# Nanobody design against a PhzF family protein

The target was a phenazine biosynthesis protein of the PhzF family from Bacillota, possibly a single domain of it.

Target sequence: MSYYVIDAFTDTKFGGNPAGVVINENLDEEFMQKFAEEVRFSETAFIKKIDSKNFDIKFFTPTAYVELCGHATIASFQALFDSGAIEDNNTYFMKTLAGTLAVEVN

Starting nanobody, numbered sequentially rather than by an antibody scheme: QVQLVESGGGLVQAGGSLRLSCTASGYIGNPFLDAWYRQAPGKERELVAAIFSSGFENYADSVKGRFTISRDNTKNTVSLQMDSLKPEDTAVYYCNALVRLPGRREFEDFWGQGTQVTVSS

This is the structural model for those sequences.
């Protein structure tokens, strides 16, 4: 399992807001929810590559499947970049419960 | 350092049974998660079964009622009992362990080399 812990600093100086990120696994939602519950981060993101530009992303808290999470979104794209799945100077699309979002990576 | 070693794969007739075993080369504590994955030719790797340190078991829908994951902490062994095997269960099976680093949020991830399971009709 490709698992990442990403500290997504937005406007804070300390502590970070870690998110778990799991990439490219064929998992069911029961597993995803249980994993998020057991790992106990505020959010865990599960990413599946659809093609070179499109990713399916699901967000879970320890108790719920959620539509979108800003810091987990940042963490997700950092993990994709670290894994080599995305490159600078490209636009990617993430498919979420909240809809499809365009993400520019610079 | 620590490696996972699978055993028990092979060729079996449809409807038959196999038991896979996964043993760590050295002990590293209690894993957060032990899992079996499989990858068939031309397909993505998929989770088959998992057991969390809490004891919660998860199974892919395609194997529920046929496969059973179990863990023996005294032998550092995780097993997958596979009953009522079908040709579509043909794949390389990999064991995986996530071990939480002491005092850390991160996991160390261990994989076996894989064992072939072939189910003939």
């Amino acid at each position: 399992m490709s698992y990442y812990v990403i500290d997504a600093f937005t406007d804070t100086k300390f502590g970070g807001n870690p998110a778990g990120v799991v990439i490219n696994e064929n998992l069911d939602e029961e597993f995803m929810q249980k994993f998020a519950e057991e790992v106990r981060f505020s959010e865990t993101a599960f990413i599946k590559k659809i093609d070179s530009k499109n990713f399916d992303i699901k967000f879970f808290t320890p108790t719920a499947y959620v539509e979108l999470c800003g810091h987990a979104t940042i963490a997700s794209f950092q993990a994709l970049f670290d894994s080599g799945a995305i490159e600078d100077n490209n636009t990617y699309f993430m498919k979420t419960l909240a809809g499809t979002l365009a993400v520019e990576v610079n | 350092q620590v490696q996972l070693v699978e055993s028990g794969g092979g060729l079996v007739q449809a409807g038959g049974s196999l038991r896979l075993s996964c043993t760590a080369s050295g002990y590293i504590g209690n894993p957060f998660l032990d899992a079996w994955y499989r990858q068939a030719p031309g397909k993505e790797r998929e989770l088959v079964a998992a057991i969390f340190s809490s004891g919660f078991e998860n199974y892919a829908d395609s194997v529920k009622g046929r496969f059973t994951i179990s863990r023996d902490n005294t032998k550092n062994t995780v097993s997958l009992q596979m009953d009522s095997l079908k040709p579509e269960d043909t794949a390389v099976y990999y064991c995986n362990a996530l071990v939480r680093l002491p005092g850390r949020r991160e996991f160390e991830d261990f994989w076996g080399q894989g064992t072939q399971v072939t189910v003939s009709s």

All structures and binding outcomes here were predicted computationally, and none was measured in an experiment.

Step 1. Four CDR2 mutations, F52P, S54V, F56Y and Y59W, reduced predicted binding relative to the starting design, which remained the incumbent. The nanobody's F52 had rested against F31, K34, F35 and E38 on a target helix, while its S54 hydrogen-bonded to E38. Valine has no hydroxyl for that bond, and proline constrains the backbone, so either could have contributed. The variant could not be placed reliably on the target, leaving its contacts unknown.

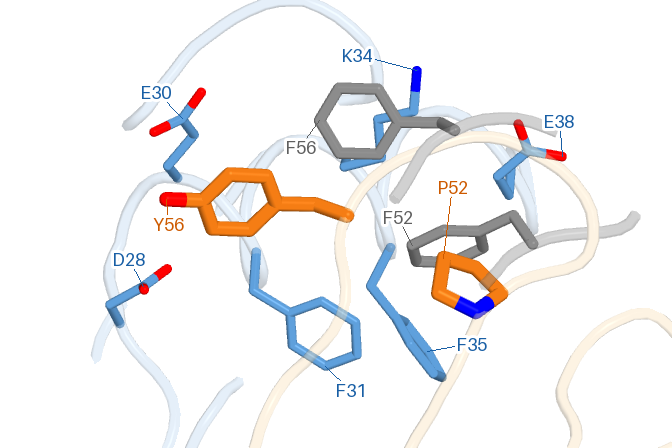
F52P and F56Y near target E30, F31, K34, F35 and E38, with old side chains gray, new ones orange and target residues blue. Throughout, dashed lines are the polar contacts of just the one model drawn; the discussion ignores those that don't recur across predictions.

Step 2. R105P, in CDR3, left predicted binding essentially unchanged and was not kept. The arginine had formed a salt bridge with target D7 and lain against P18 and F41, whereas proline touched target V5 and F41. Either the salt bridge was worth little, or the nonpolar contact made up for it.

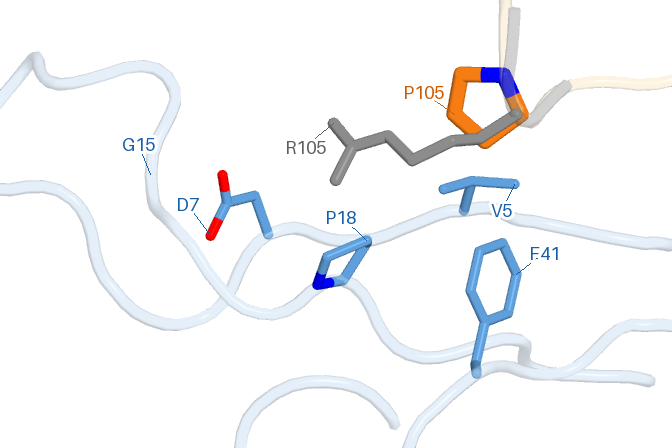
R105P beside target V5, D7, P18 and F41.

Step 3. With F32Y in CDR1 and L98R, R105T and D109N in CDR3, the modelled interaction became much weaker. In the incumbent, F32 and L98 both met target F35, and F32 also reached target E38 and V39. No dependable pose emerged for the variant. Putting a charged arginine beside the ring of F35 was a plausible cost, though it was not tested separately.

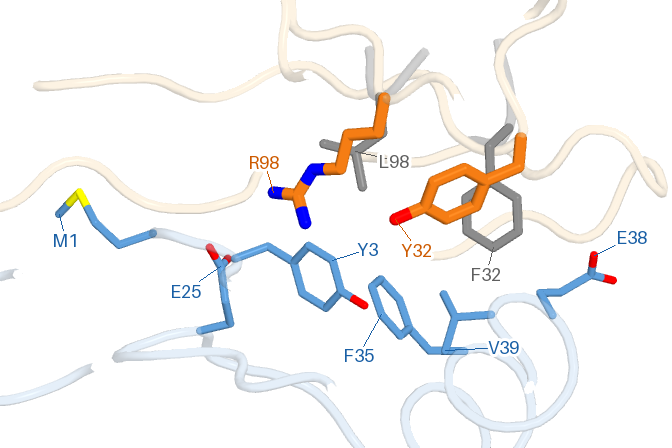
F32Y and L98R with target Y3, F35, E38 and V39.

Step 4. The variant carrying S54I, F56Y and N58L in CDR2 and R100Y in CDR3 was predicted to bind far more weakly. The three original CDR2 residues had lined the target helix, with S54 bonded to its E38, F56 against its E30 and K34, and N58 against its F31. R100 only grazed target V39. Making two small polar residues hydrophobic may have spoiled this fit, but the new complex was too uncertain to show it.

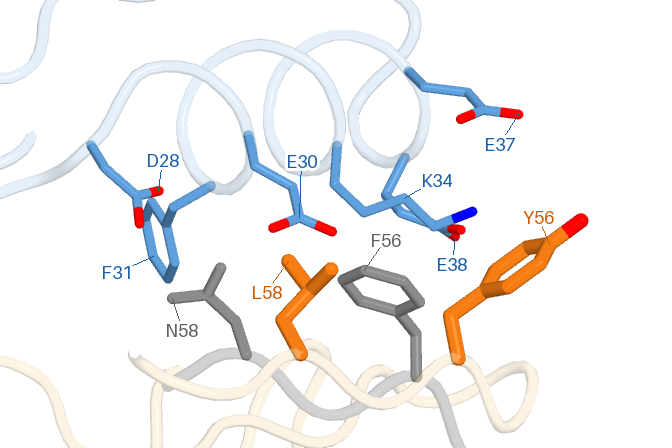
F56Y and N58L near target D28, E30, F31 and K34.

Step 5. F32G, L33W, N58R and R105N together sharply reduced predicted binding. The CDR1 pair F32 and L33 had covered a largely hydrophobic target patch that included F31, F35 and V39. Glycine removed one side chain from that cover, while tryptophan at 33 and arginine at 58 added bulk at positions facing target F31. Crowding was possible, although there was no trustworthy pose to check.

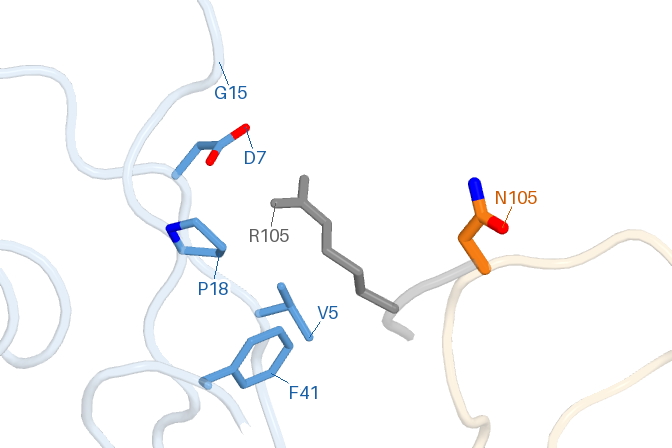
R105N, with the variant laid onto the earlier design's pose, near target D7, P18 and F41.

Step 6. Combining F32W, F52S, N58D and R100S made the modelled interaction far weaker. Serine at 52 was unlikely to span the four target helix residues that phenylalanine had touched, and aspartate at 58 may have brought a negative charge too near target D28. Both explanations rested on the incumbent's structure, since the variant's position was unresolved.

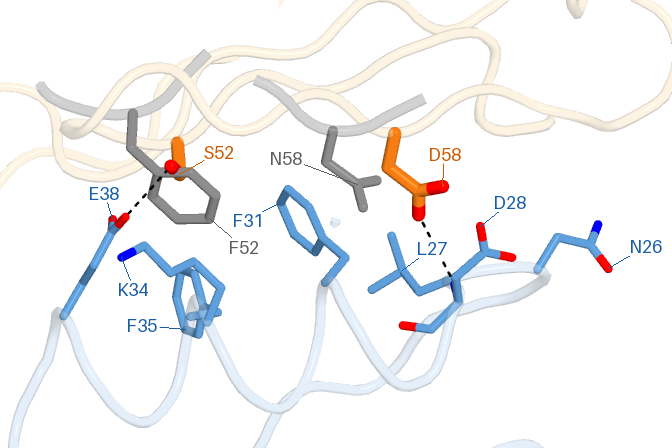
N58D and F52S with target D28, F31, K34, F35 and E38.

Step 7. Predicted binding was reduced by L33F, F56R, L98M and F107T. The nanobody's L33 and L98 had shared target F35, its F56 had lain along target E30 and K34, and its F107, in CDR3, had covered target Y3 and V39. Threonine offers much less nonpolar surface than phenylalanine, which may have mattered, but the variant yielded no reliable contacts.

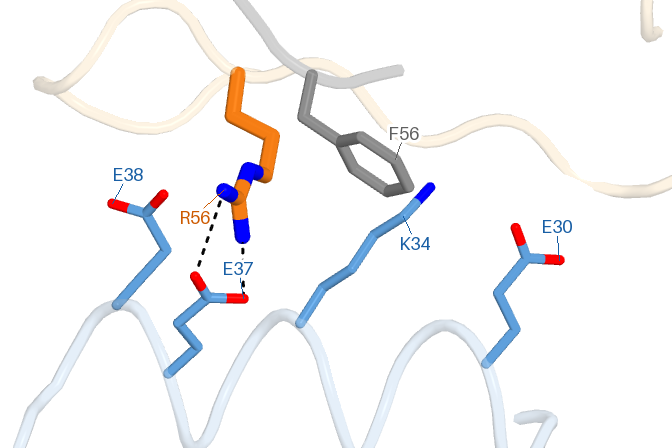
F56R beside target E30, K34, E37 and E38.

Step 8. L33I, R100S, F107V and D109R weakened the modelled interaction, so the starting design was still the incumbent. I33 kept target F35 but no longer reached F31, and neither S100 nor V107 held a consistent contact. R109 formed a salt bridge with target E25, while framework R45 lost its own to the same residue. Binder N58 gained a hydrogen bond to target D28, and binder K64 lost its bridge to E30. The new polar contacts apparently did not repay these losses.

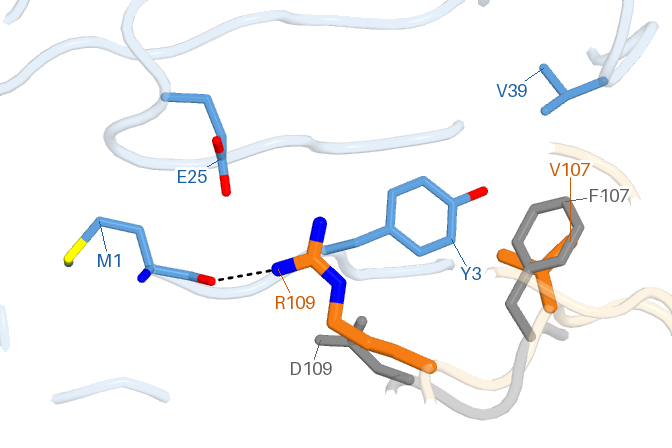
D109R and F107V near target M1, Y3, E25 and V39.

Step 9. F52L alone improved predicted binding, and this variant became the incumbent. Leucine touched the same target residues as phenylalanine had: F31, K34, F35 and E38. Elsewhere, binder L33 reached target M1 and framework Y37 gained a hydrogen bond to target E25. The framework also gave up salt bridges to target E25 and E30 and a contact with F31. The smaller, still hydrophobic side chain may have let the nanobody settle more comfortably against the helix.

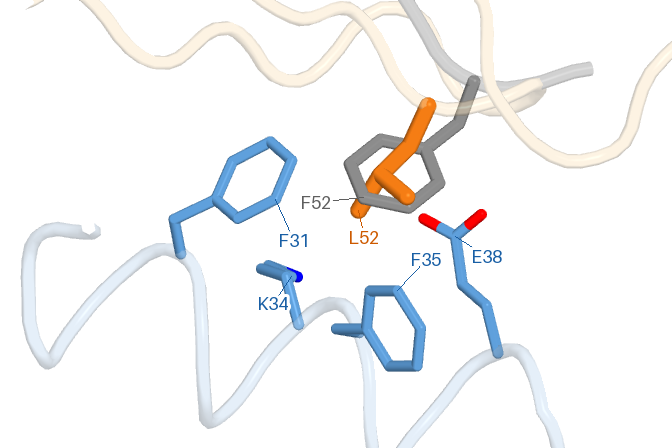
F52L with target F31, K34, F35 and E38.

Step 10. Adding A50F, F56I, N58H and L98V greatly reduced predicted binding. The incumbent's A50, F56 and N58 all converged on target F31, and N58 also hydrogen-bonded to the backbone of target D28. A phenyl ring may not have fitted where alanine sat, and histidine may have disturbed the backbone bond. Neither idea could be checked, because no convincing complex was obtained.

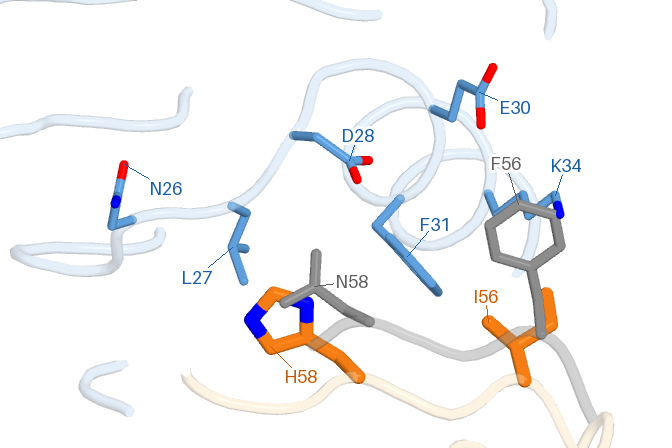
N58H and F56I near target L27, D28, E30, F31 and K34.

Step 11. With L52Y, the nanobody was predicted to bind much more weakly. Tyrosine retained target K34, F35 and E38 and hydrogen-bonded to the F35 backbone, but it lost F31 and the pose shifted. Two framework salt bridges returned, while the hydrogen bonds from binder Y37 to target E25 and from binder S53 to target E38 disappeared. Since leucine had also outperformed phenylalanine, the site seemed to have limited room for an aromatic ring.

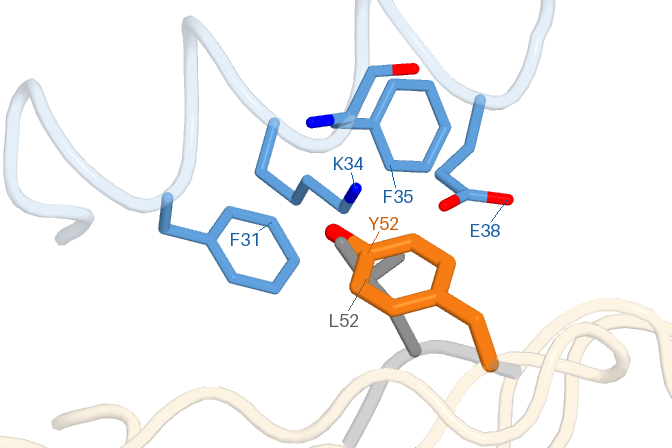
L52Y beside target F31, K34, F35 and E38.

Step 12. F32E, S54K, R100M and F107Y produced no clear change in predicted binding and were not carried forward. E32 gave up phenylalanine's hydrophobic contacts and sat near the like charge of target E38. K54 made a backbone hydrogen bond with E38 but approached the positive target R40. In CDR3, M100 exchanged a bond to the target V39 backbone for contact with F41, and Y107 bonded to the target Y3 backbone. Binder R104 added two more bonds to the target backbone, so gains and repulsions may have cancelled.

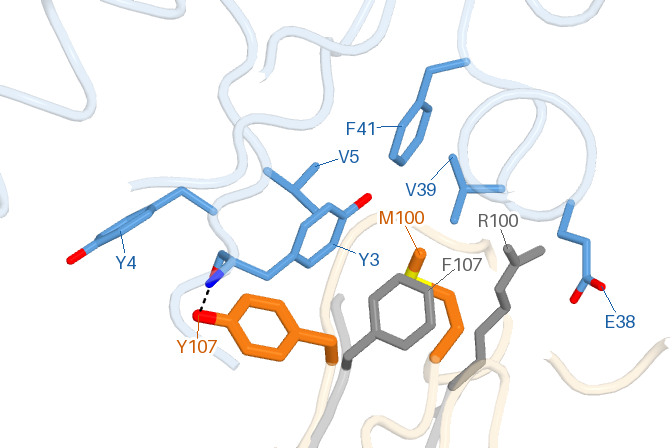
F107Y and R100M with target Y3, V5, V39 and F41.

Step 13. After R105F, the modelled interaction was about as strong as before, and the incumbent stayed. Phenylalanine dropped the salt bridge to target D7, kept P18 and added F41. As with proline in step 2, nonpolar contact at this CDR3 position appeared to be a roughly even trade for the charge pair.

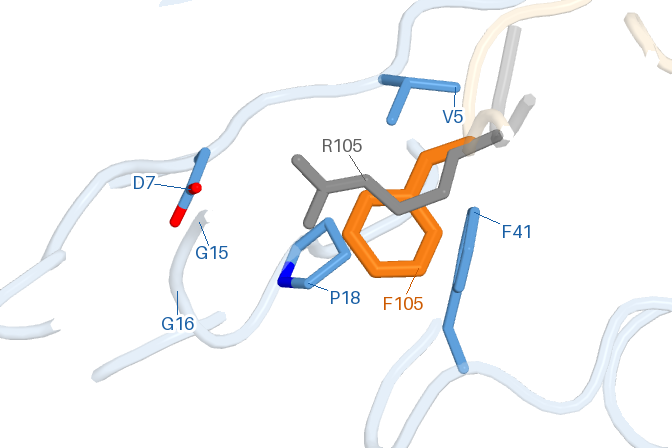
R105F near target D7, P18 and F41.

Step 14. F32I and L33Q in CDR1, with S54K and F56A in CDR2, strengthened the modelled interaction, and all four joined F52L in the incumbent. Q33 stayed against target F31 and traded contacts with M1 and F35 for a hydrogen bond to Y3. K54 lay against target E38 and made a backbone hydrogen bond with it. The smaller I32 and A56 kept only target V39 and K34, respectively. Binder N58 gained a bond to the target N26 backbone, while binder L98 and R100 reached target F35 and F41. Removing two rings may have helped neighbouring residues seat, but no single mutation could be credited.

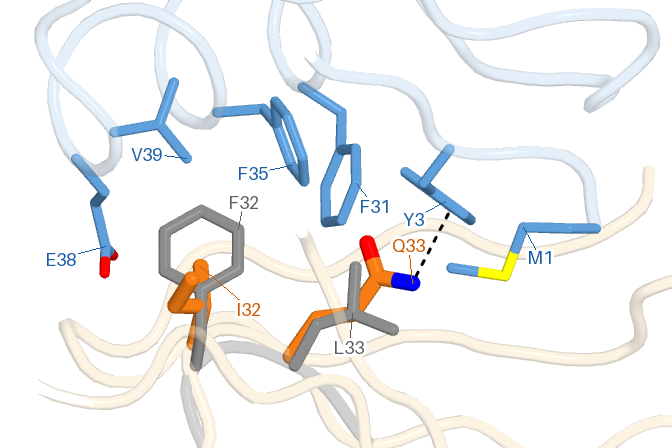
L33Q and F32I with target M1, Y3, F31, F35 and V39.

Step 15. The single CDR2 mutation N58P caused a large drop in predicted binding. Asparagine had hydrogen-bonded to the target backbone at N26 and D28 while resting against L27 and F31. Proline cannot donate a hydrogen bond and restricts its own backbone, so lost bonds, a distorted CDR2 or both could have been responsible. The variant had no well-defined placement to distinguish them.

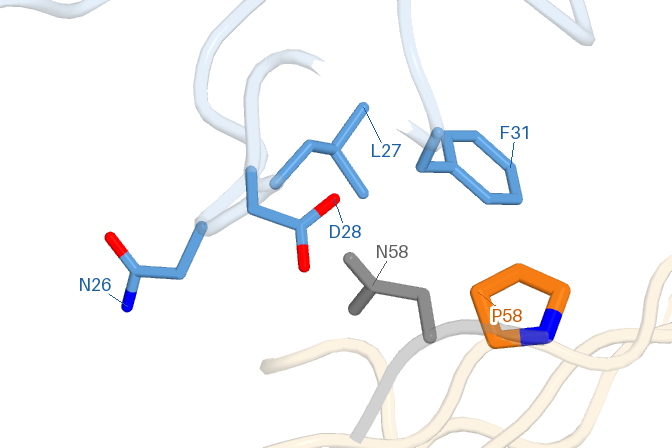
N58P beside target N26, L27, D28 and F31.

Step 16. K54S, R105I, E106P and D109E gave a nanobody predicted to bind more weakly. The restored S54 only brushed target E38, and binder L52 lost that residue too. In CDR3, I105 found no lasting partner in place of target D7, and E109 made only marginal contact with target M1 and Y3. P106 gained target V5 and F41, but binder R100 lost F41. Because losing the D7 bridge had been tolerated twice, looser contact around E38 was one plausible cause.

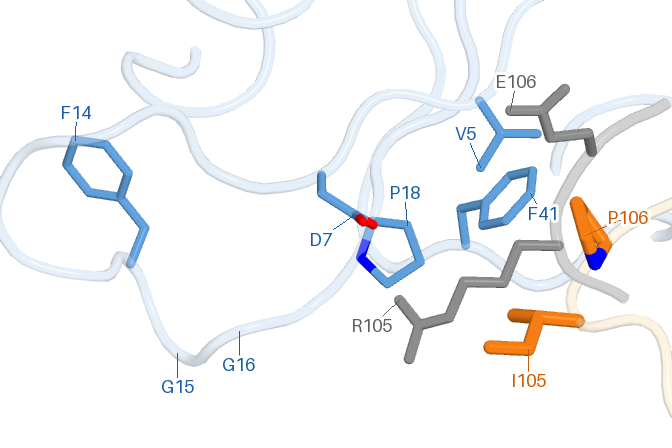
R105I and E106P near target V5, D7, P18 and F41.

The best design overall came from step 14 and carried F32I, L33Q, F52L, S54K and F56A. It was predicted to bind far more tightly than the starting nanobody, with moderate confidence in the modelled interface.

Final sequence: QVQLVESGGGLVQAGGSLRLSCTASGYIGNPIQDAWYRQAPGKERELVAAILSKGAENYADSVKGRFTISRDNTKNTVSLQMDSLKPEDTAVYYCNALVRLPGRREFEDFWGQGTQVTVSS

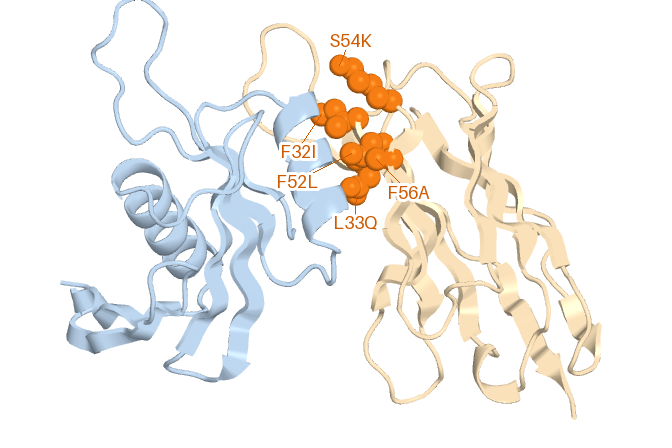
The final complex, with the target pale blue, the nanobody pale orange and side chains that differ from the start as orange spheres.

The predictions favored a binder that covered the target helix at F31, K34, F35, E38 and V39 with mostly non-aromatic side chains. The clearest preference was at binder position 52, where leucine beat both phenylalanine and tyrosine. Isoleucine at 32, a hydrogen-bonding glutamine at 33, lysine at 54 and alanine at 56 were favored as a set. Asparagine suited position 58, where it bonded to the backbone of a target loop. Every variant that replaced it had much weaker predicted binding, although only proline was tested alone.

In CDR3, the predictions appeared to favor an aromatic residue at 107, where phenylalanine spanned the target's Y3–V5 strand, F35, V39 and F41. Binder L98 and R100 added contacts on the same surface, while position 105 accepted arginine, proline or phenylalanine about equally. The choices most clearly disfavored were tyrosine at 52 and proline at 58. Combined mutations gave less certain warnings against bulk at 50, a positive charge at 98 and a small side chain at 107.